This account follows a nanobody, the single-domain binding fragment of a camelid heavy-chain antibody, as it was changed step by step against an HMA domain-containing protein from the bacterium Lacinutrix. Every structure and every outcome described here was computed, not measured, so whether any of these designs really binds is unknown. Residues are numbered sequentially along each chain as shown, not by an antibody numbering scheme.

Target sequence: MKAIVISKNAKEYTFIKDCIANTKGVSNLEVDIINNKFIFDFSTHNIIEGLREKLIAFGFVVEFIY

Starting nanobody: QVKLEESGGGLVQAGGSLRLSCAASGRTDDIFMIGWFRQTPGKERELVAAILLRTGTTHYADSVKGRFTISRDNAKSTVYLQMNSLKPEDTAVYYCAAILDSSRAYYWGPGTQVTVSS

The predicted pose of the binder on its target:
Amino acid sequence: MKAIVISKNAKEYTFIKDCIANTKGVSNLEVDIINNKFIFDFSTHNIIEGLREKLIAFGFVVEFIY
Amino acid sequence: QVKLEESGGGLVQAGGSLRLSCAASGRTDDIFMIGWFRQTPGKERELVAAILLRTGTTHYADSVKGRFTISRDNAKSTVYLQMNSLKPEDTAVYYCAAILDSSRAYYWGPGTQVTVSS
Repeated sequence: MKAIVISKNAKEYTFIKDCIANTKGVSNLEVDIINNKFIFDFSTHNIIEGLREKLIAFGFVVEFIY
Repeated sequence: QVKLEESGGGLVQAGGSLRLSCAASGRTDDIFMIGWFRQTPGKERELVAAILLRTGTTHYADSVKGRFTISRDNAKSTVYLQMNSLKPEDTAVYYCAAILDSSRAYYWGPGTQVTVSS
């Protein structure tokens, strides 16, 4: 299953990238800086929902498409 | 379960420094990230700084960037916030918070008061 995360705040990119990359069940992370996108594969909906909740809880403004 | 306990708050003059500690106990291996938040009466908690425990990657609010430093000591299960060049606007209750890897659970410390006098 494939997901896209959109973040319009470049100052947050490194932290968001590392959150995604260090989430179990996530693979094949690609960063498209020009289009403000993080593109990756995920194994279950619980993983992707958990990742979304972590980022929102700490106040990151992100959009998830999956 | 994870338990968090802040220490190091107090009264300090503007331009001064404080170092806050957030000691974690319990299932600390499961902690994904730790953040420092602050809250003034009548306002929502705001993120001050965050750290990923596995990588050491950090993030700062614009209002504290260059003045505050978040760091970790994984051997002690402790995260620090070094606060330099303090301003009266930094006066708040400071909380540490942890988010776990294996669940959606959040854990908050009881908070520590930081008061910066002019």

In its predicted pose, the starting nanobody sat across helical residues of the target, with Phe15 and Phe58 as the greasy center. The binder's Met33, Ala50, Leu52, Ile99 and framework residues Phe37 and Leu47 lay against one or both of these. To one side, the binder's Phe32 rested on target Cys19, Asn22 and Lys54, while its Thr57 hydrogen-bonded to target Asp18. Charged pairs sat further out: binder Asp62 with target Lys11, and binder Arg104 with target Glu53. In each trial the changes were made to the best design so far, called the parent, which was replaced only when a new design was predicted to be better.

The first trial put tyrosine in place of Thr57, in CDR2. The threonine touched target Thr14, Phe15 and Asp18, and hydrogen-bonded to Asp18. The change was predicted to destabilize the complex strongly, and the parent stayed as it was. The model did not settle on a reliable pose, so the new contacts cannot be read. Tyrosine's much larger ring was probably too big for a spot that threonine filled.

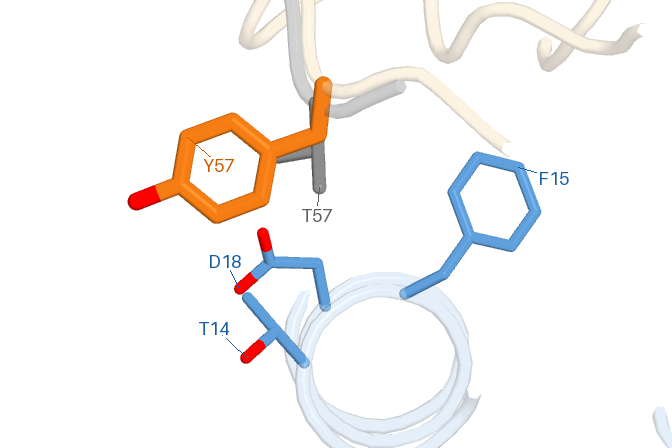
Tyrosine (orange) in place of Thr57 (gray) on the binder, with target residues Thr14, Phe15 and Asp18 in blue. Throughout, dashed lines are the polar contacts of just the one model drawn; the text goes by what most predictions agree on, which may be fewer bonds.

The second trial made two changes in CDR2: methionine in place of Ala50, which lay against target Phe15 and Phe58, and leucine in place of Ile51, which only grazed Phe15. The pair scored far below the parent, which was kept. Both new residues met the same target residues as before, so the contact list does not explain the drop. Methionine's extra length may have crowded the center, but the two changes were not separated.

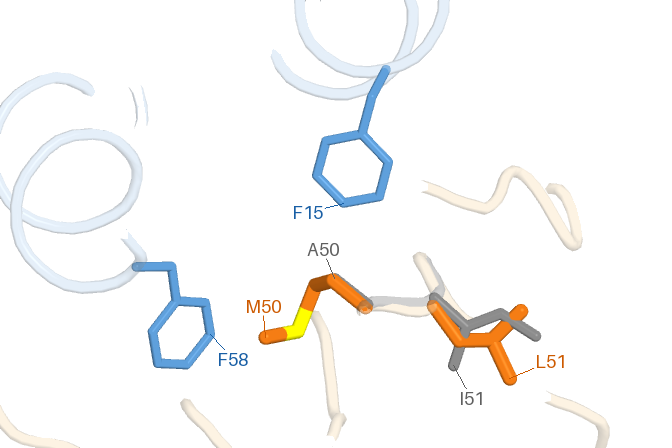
Methionine in place of Ala50 and leucine in place of Ile51, near target Phe15 and Phe58.

In the third trial, glycine took the place of Ser103 in CDR3, a residue that lightly brushed target Lys54. This was computed to be favorable, and the glycine design became the parent. Gly103 came close to target Gly50, Glu53 and Lys54, while the neighboring Arg104 lost its contact and salt bridge with Glu53. The gain therefore came despite a lost charge pair. Glycine's lack of a side chain may have let the loop settle more comfortably.

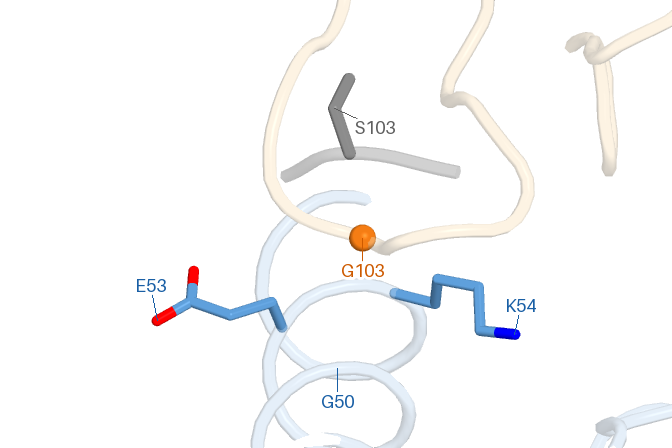
Glycine in place of Ser103, with the old binder laid onto the new pose and target Gly50, Glu53 and Lys54 drawn.

The fourth trial placed tryptophan at Phe32 in CDR1, where phenylalanine rested on target Cys19, Asn22 and Lys54. The result was computed to be strongly unfavorable, and the parent was kept. Tryptophan still met Cys19 and Lys54 but not Asn22, which Leu52 now reached instead, and Met33 lost its contact with Lys54. The larger ring system seems to have disturbed its neighbors more than it helped.

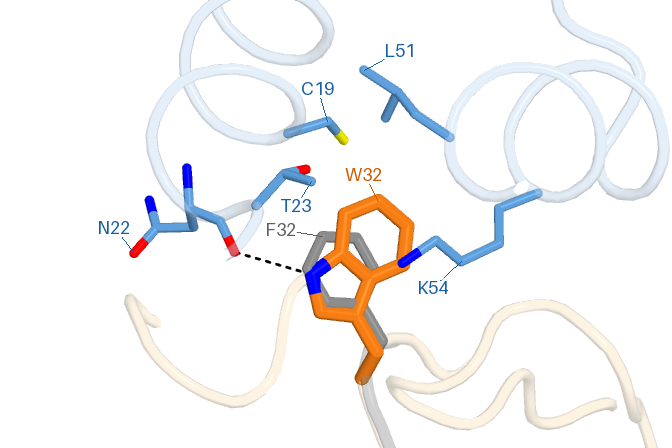
Tryptophan in place of Phe32, with target Cys19, Asn22, Thr23, Leu51 and Lys54 drawn.

The fifth trial combined proline in place of Ile34, which touched target Phe58 only lightly, with alanine in place of Thr58, which did the same to target Phe15. Together they scored below the parent, which stayed. Both light touches survived, so contacts do not account for the loss. Proline's rigid backbone is one possible cause, though alanine at 58 cannot be cleared.

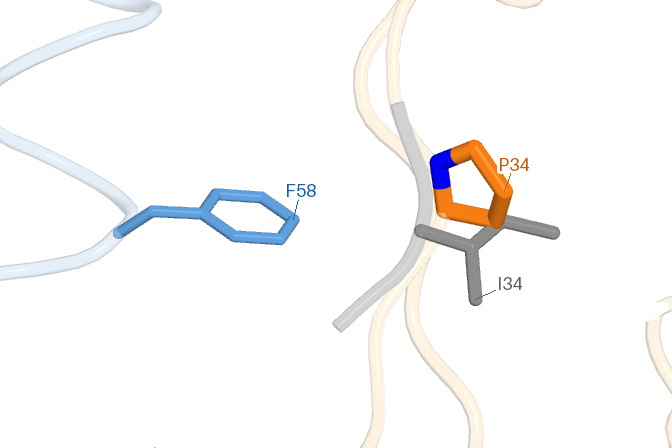
Proline in place of Ile34, beside target Phe58.

The sixth trial returned to Ile34, this time with tryptophan, and also put asparagine in place of His59, which lay against target Glu12, Phe15 and Phe60. The pair was predicted to destabilize the complex, and the parent was retained. Trp34 still only skimmed Phe58, and Asn59 kept both phenylalanines but lost Glu12. Arg104 regained its salt bridge with Glu53, which was not enough to compensate. Asparagine's smaller side chain may explain the lost contact, but not necessarily the whole result.

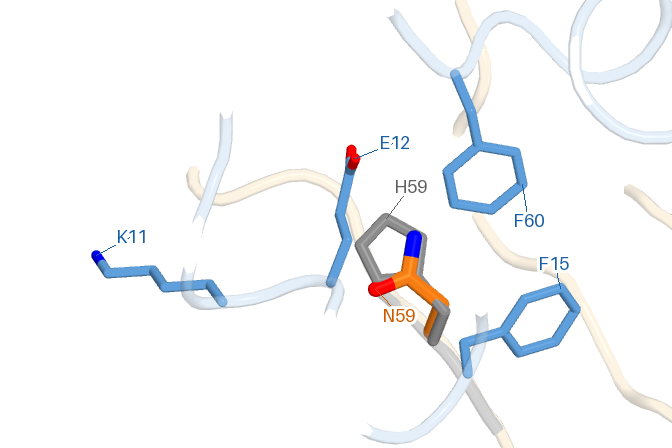
Asparagine in place of His59, with target Lys11, Glu12, Phe15 and Phe60 drawn.

The seventh trial put serine in place of Asp29, which had no lasting contact with the target, and alanine in place of Thr55, which lightly touched target Asp18 and Asn22. The design was computed to be favorable relative to the parent and replaced it. Ser29 still made no lasting contact, and Ala55 kept only a light touch on Asn22. Nothing in these contacts explains the gain, nor shows which change brought it.

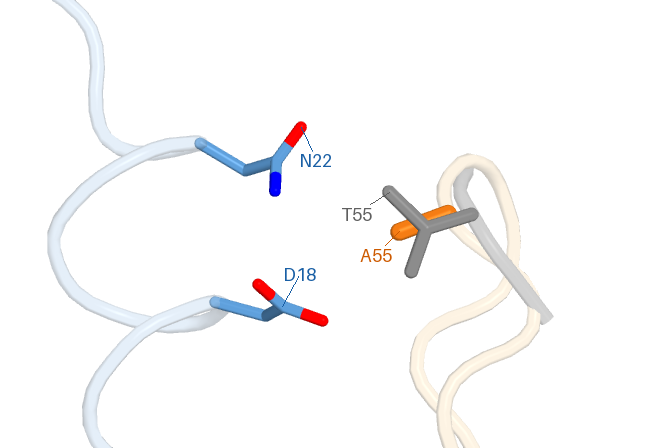
Alanine in place of Thr55, near target Asp18 and Asn22.

In the eighth trial, aspartate replaced Ser102, a CDR3 residue at the fringe of the interface near target Gly50. The design scored level with the parent, which was kept. Asp102 had the same faint contact with Gly50, so the added negative charge probably found little to act on there.

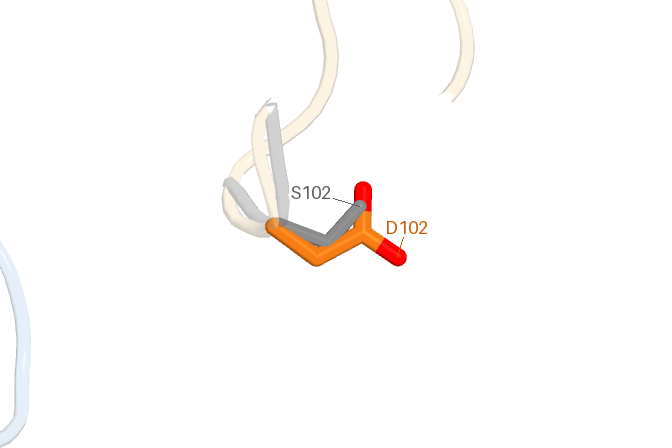
Aspartate in place of Ser102, with no target residue close enough to be drawn.

The ninth trial made two CDR3 side chains smaller. Alanine took the place of Ile99, which lay against target Lys54 and Phe58, and threonine took the place of Tyr106, which lay against target Ala57. This pair was predicted to stabilize the complex, and the design became the new parent. Ala99 still met Lys54 and Phe58, while Thr106 touched Ala57 and Phe58 only lightly. Less bulk may have suited this surface, although the trial does not divide the credit.

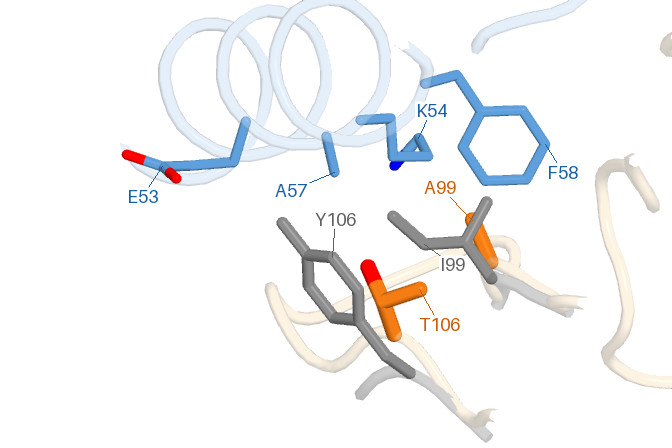
Alanine in place of Ile99 and threonine in place of Tyr106, with target Glu53, Lys54, Ala57 and Phe58 drawn.

The tenth trial put isoleucine in place of Arg104, which in this parent lay against target Glu53. No real difference was computed, and the parent stayed. Ile104 made no lasting contact, which suggests that the arginine's contact with Glu53 had counted for little in the prediction.

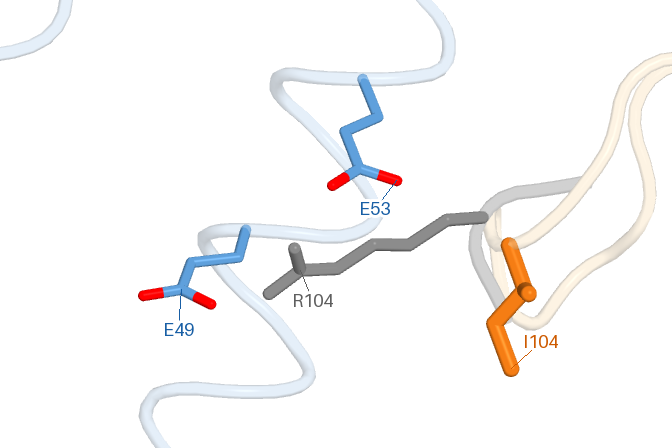
Isoleucine in place of Arg104, near target Glu49 and Glu53.

The eleventh trial placed arginine at Thr57, which still touched target Thr14, Phe15 and Asp18 and hydrogen-bonded to Asp18, and restored isoleucine in place of Ala99, beside Lys54 and Phe58. The combination was computed to be unfavorable, and the parent was kept. Arg57 met the same three residues and formed a salt bridge with Asp18; Ile99 met the same two as alanine. The new charge pair did not rescue the design, and added bulk at either position may have cost it.

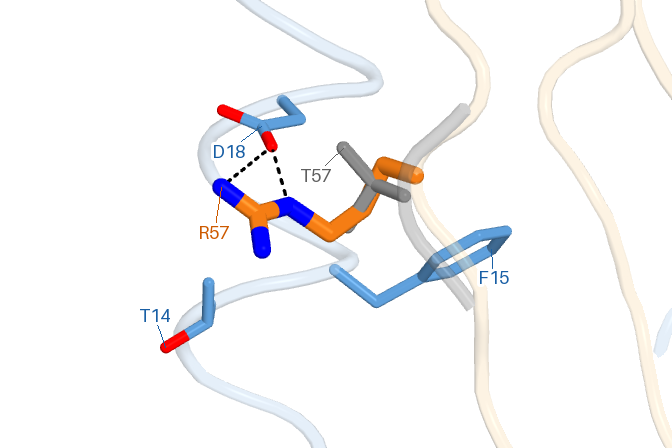
Arginine in place of Thr57, with target Thr14, Phe15 and Asp18 drawn.

The twelfth trial paired aspartate in place of Ser102, which had no lasting contact in this parent, with serine in place of Arg104, which lay against Glu53. The outcome was indistinguishable from the parent, which stayed. Asp102 brushed Gly50, Ser104 touched nothing steadily, and Ala99 lost its contact with Lys54. The outer part of CDR3 again appeared tolerant.

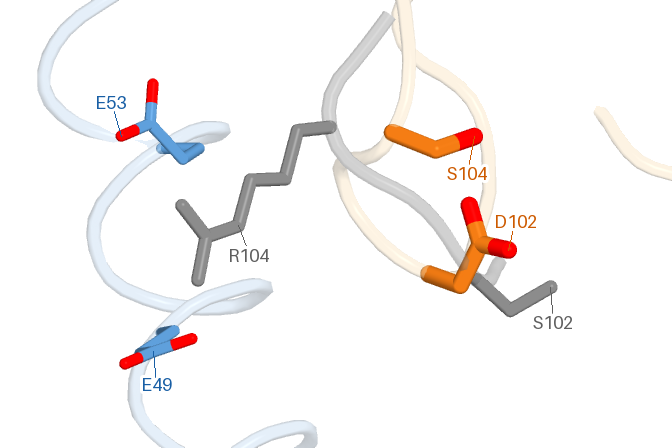
Serine in place of Arg104 and aspartate in place of Ser102, near target Glu49 and Glu53.

The thirteenth trial put isoleucine in place of Thr58, which grazed target Phe15, and aspartate in place of Ala97, which grazed target Phe58. The pair scored about the same as the parent, which was kept. Both faint contacts remained, in keeping with positions that contribute little directly.

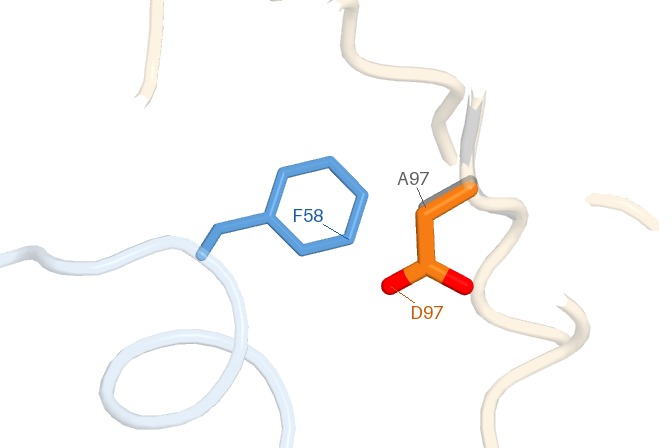
Aspartate in place of Ala97, near target Phe58.

The fourteenth trial joined valine in place of Thr58, at the same light contact with Phe15, to phenylalanine in place of Ala99, against Lys54 and Phe58. It was predicted to destabilize the complex strongly, so the parent stayed. Phe99 gained Ala57, and Arg104 formed a salt bridge with Glu53. Elsewhere, however, Leu47 lost Phe60, Asp62 lost its side-by-side contact with Lys11, and the backbone of Asp101 lost its hydrogen bond to Lys54. The large ring probably shifted the binder, though valine was changed too.

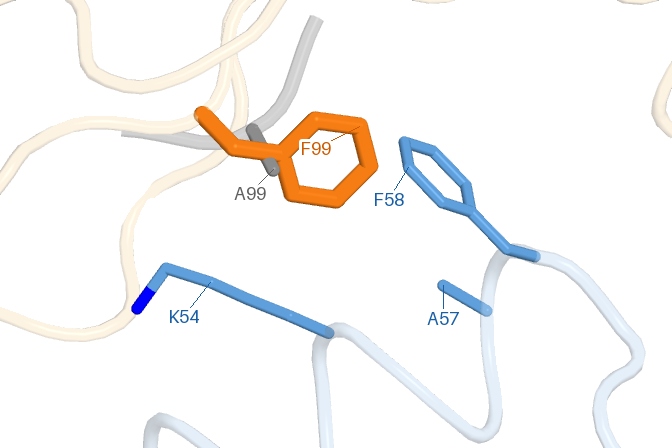
Phenylalanine in place of Ala99, with target Lys54, Ala57 and Phe58 drawn.

The fifteenth trial tried methionine again in place of Ala50, which in this parent lay against Phe15, together with threonine in place of Gly103, which brushed Gly50 and Lys54. The design scored below the parent, which was kept. Met50 reached Phe15, Phe58 and Phe60, and Arg104 formed a salt bridge with Glu53, but Leu47 lost Phe60 and the backbone of Asp101 lost its hydrogen bond to Lys54. Methionine may have gained its contacts by displacing others.

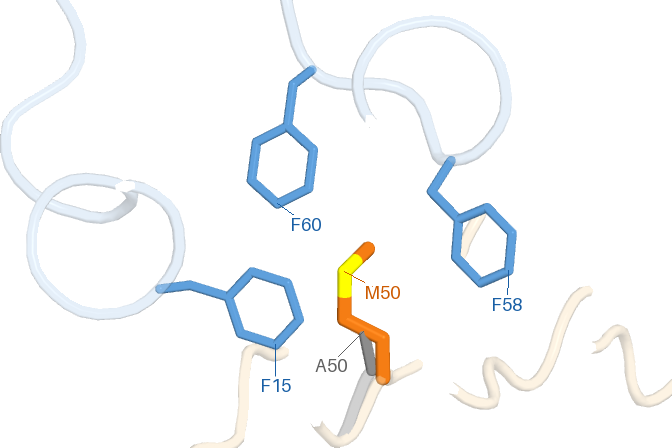
Methionine in place of Ala50, with target Phe15, Phe58 and Phe60 drawn.

In the sixteenth trial, threonine stood in place of Arg104, the residue lying against Glu53. Its score matched the parent's, and nothing was carried forward. Thr104 still contacted Glu53, so a small polar side chain seemed to serve as well as a long charged one.

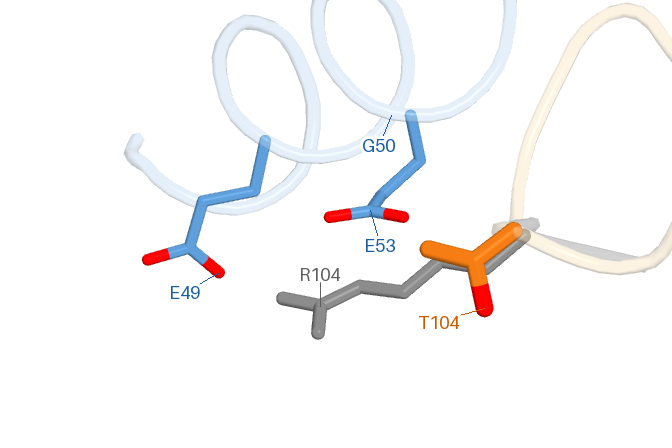
Threonine in place of Arg104, with target Glu49, Gly50 and Glu53 drawn.

The seventeenth trial put asparagine in place of Thr58, lightly touching Phe15, and serine in place of Thr106, lightly touching Ala57 and Phe58. The pair was computed to be neutral, and the parent stayed. Asn58 kept its touch, while Ser106 kept only Ala57. Such slight contacts probably carried little weight.

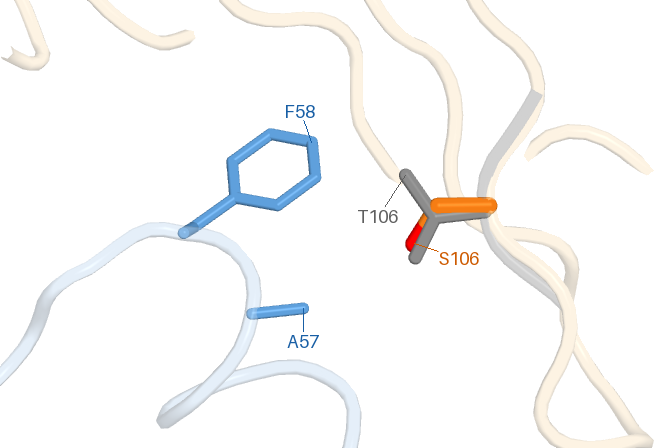
Serine in place of Thr106, near target Ala57 and Phe58.

The eighteenth trial replaced Leu100, whose backbone hydrogen-bonded to target Lys54, with asparagine. No meaningful change was predicted, and the parent was kept. Asn100 merely brushed Lys54 and the hydrogen bond was gone, so that bond was apparently not essential to the prediction.

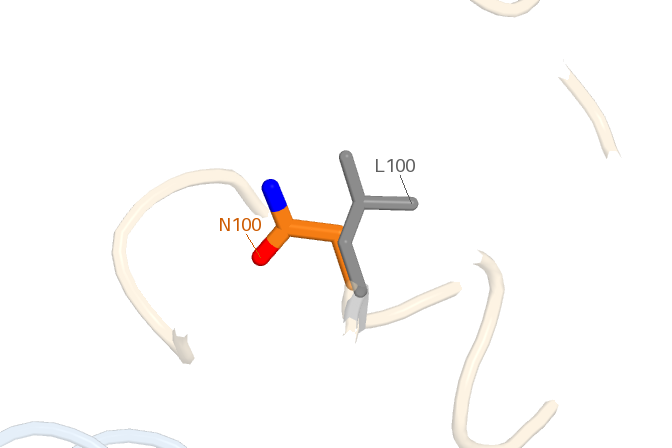
Asparagine in place of Leu100, with no target residue close enough to be drawn.

The nineteenth trial put lysine in place of Ala50, against Phe15, and isoleucine in place of Leu100, with its backbone hydrogen bond to Lys54. The pair was computed to be strongly unfavorable, leaving the parent in place. The Lys50 side chain met Phe15, Phe58 and Phe60 and hydrogen-bonded to the backbone of Phe58, while Ile100 only brushed Lys54. Leu47 and His59 both lost Phe60, and Asp62 lost its side-by-side contact with Lys11. A long, charged side chain probably fitted poorly among the phenylalanines, though isoleucine may have contributed.

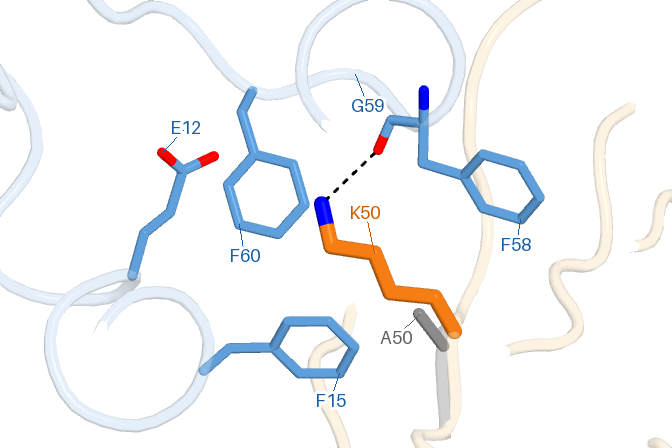
Lysine in place of Ala50, with target Glu12, Phe15, Phe58, Gly59 and Phe60 drawn.

The best design overall was therefore the parent set in the ninth trial. It carried Ser29, Ala55, Ala99, Gly103 and Thr106, and was predicted to be far better than the starting nanobody, with a confidently modelled interface.

Final nanobody: QVKLEESGGGLVQAGGSLRLSCAASGRTSDIFMIGWFRQTPGKERELVAAILLRAGTTHYADSVKGRFTISRDNAKSTVYLQMNSLKPEDTAVYYCAAALDSGRATYWGPGTQVTVSS

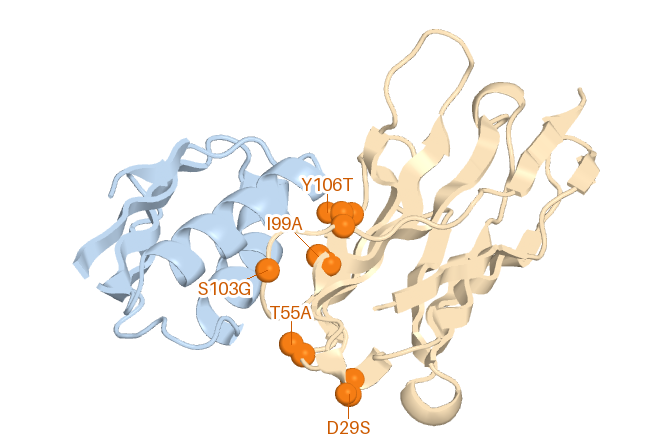
The whole final complex, with the target in pale blue, the binder in pale orange and the side chains that differ from the start as orange spheres.

Taken together, the predictions favored a binder that laid a snug, mostly greasy surface over target Phe15 and Phe58 without forcing bulk between the chains. Phenylalanine suited position 32 better than tryptophan. Position 50 favored small alanine: methionine and lysine appeared only in losing designs, though always beside a second change. Position 99 likewise favored alanine, with the same caution about isoleucine and phenylalanine. At position 57, compact, polar threonine was preferred beside Asp18; tyrosine lost badly on its own, and arginine lost in a pair despite its salt bridge.

Glycine beat serine at position 103, and threonine there fell in a losing pair. Isoleucine at 34 and histidine at 59 were best kept, although their replacements were tested only in combination. Met33, Leu52 and Asp62, the last paired with target Lys11, were part of the final interface but were never varied, so their importance remained an inference from contacts.

Positions 102 and 104 were forgiving, as was 100 toward asparagine, and position 106 accepted serine in place of threonine when paired with a change at 58. These are places where the predictions left room to adjust other properties. The main thing to avoid was judging a change by its added contacts alone: larger side chains at 50 and 99 often touched more of the target, yet their designs were predicted to be worse.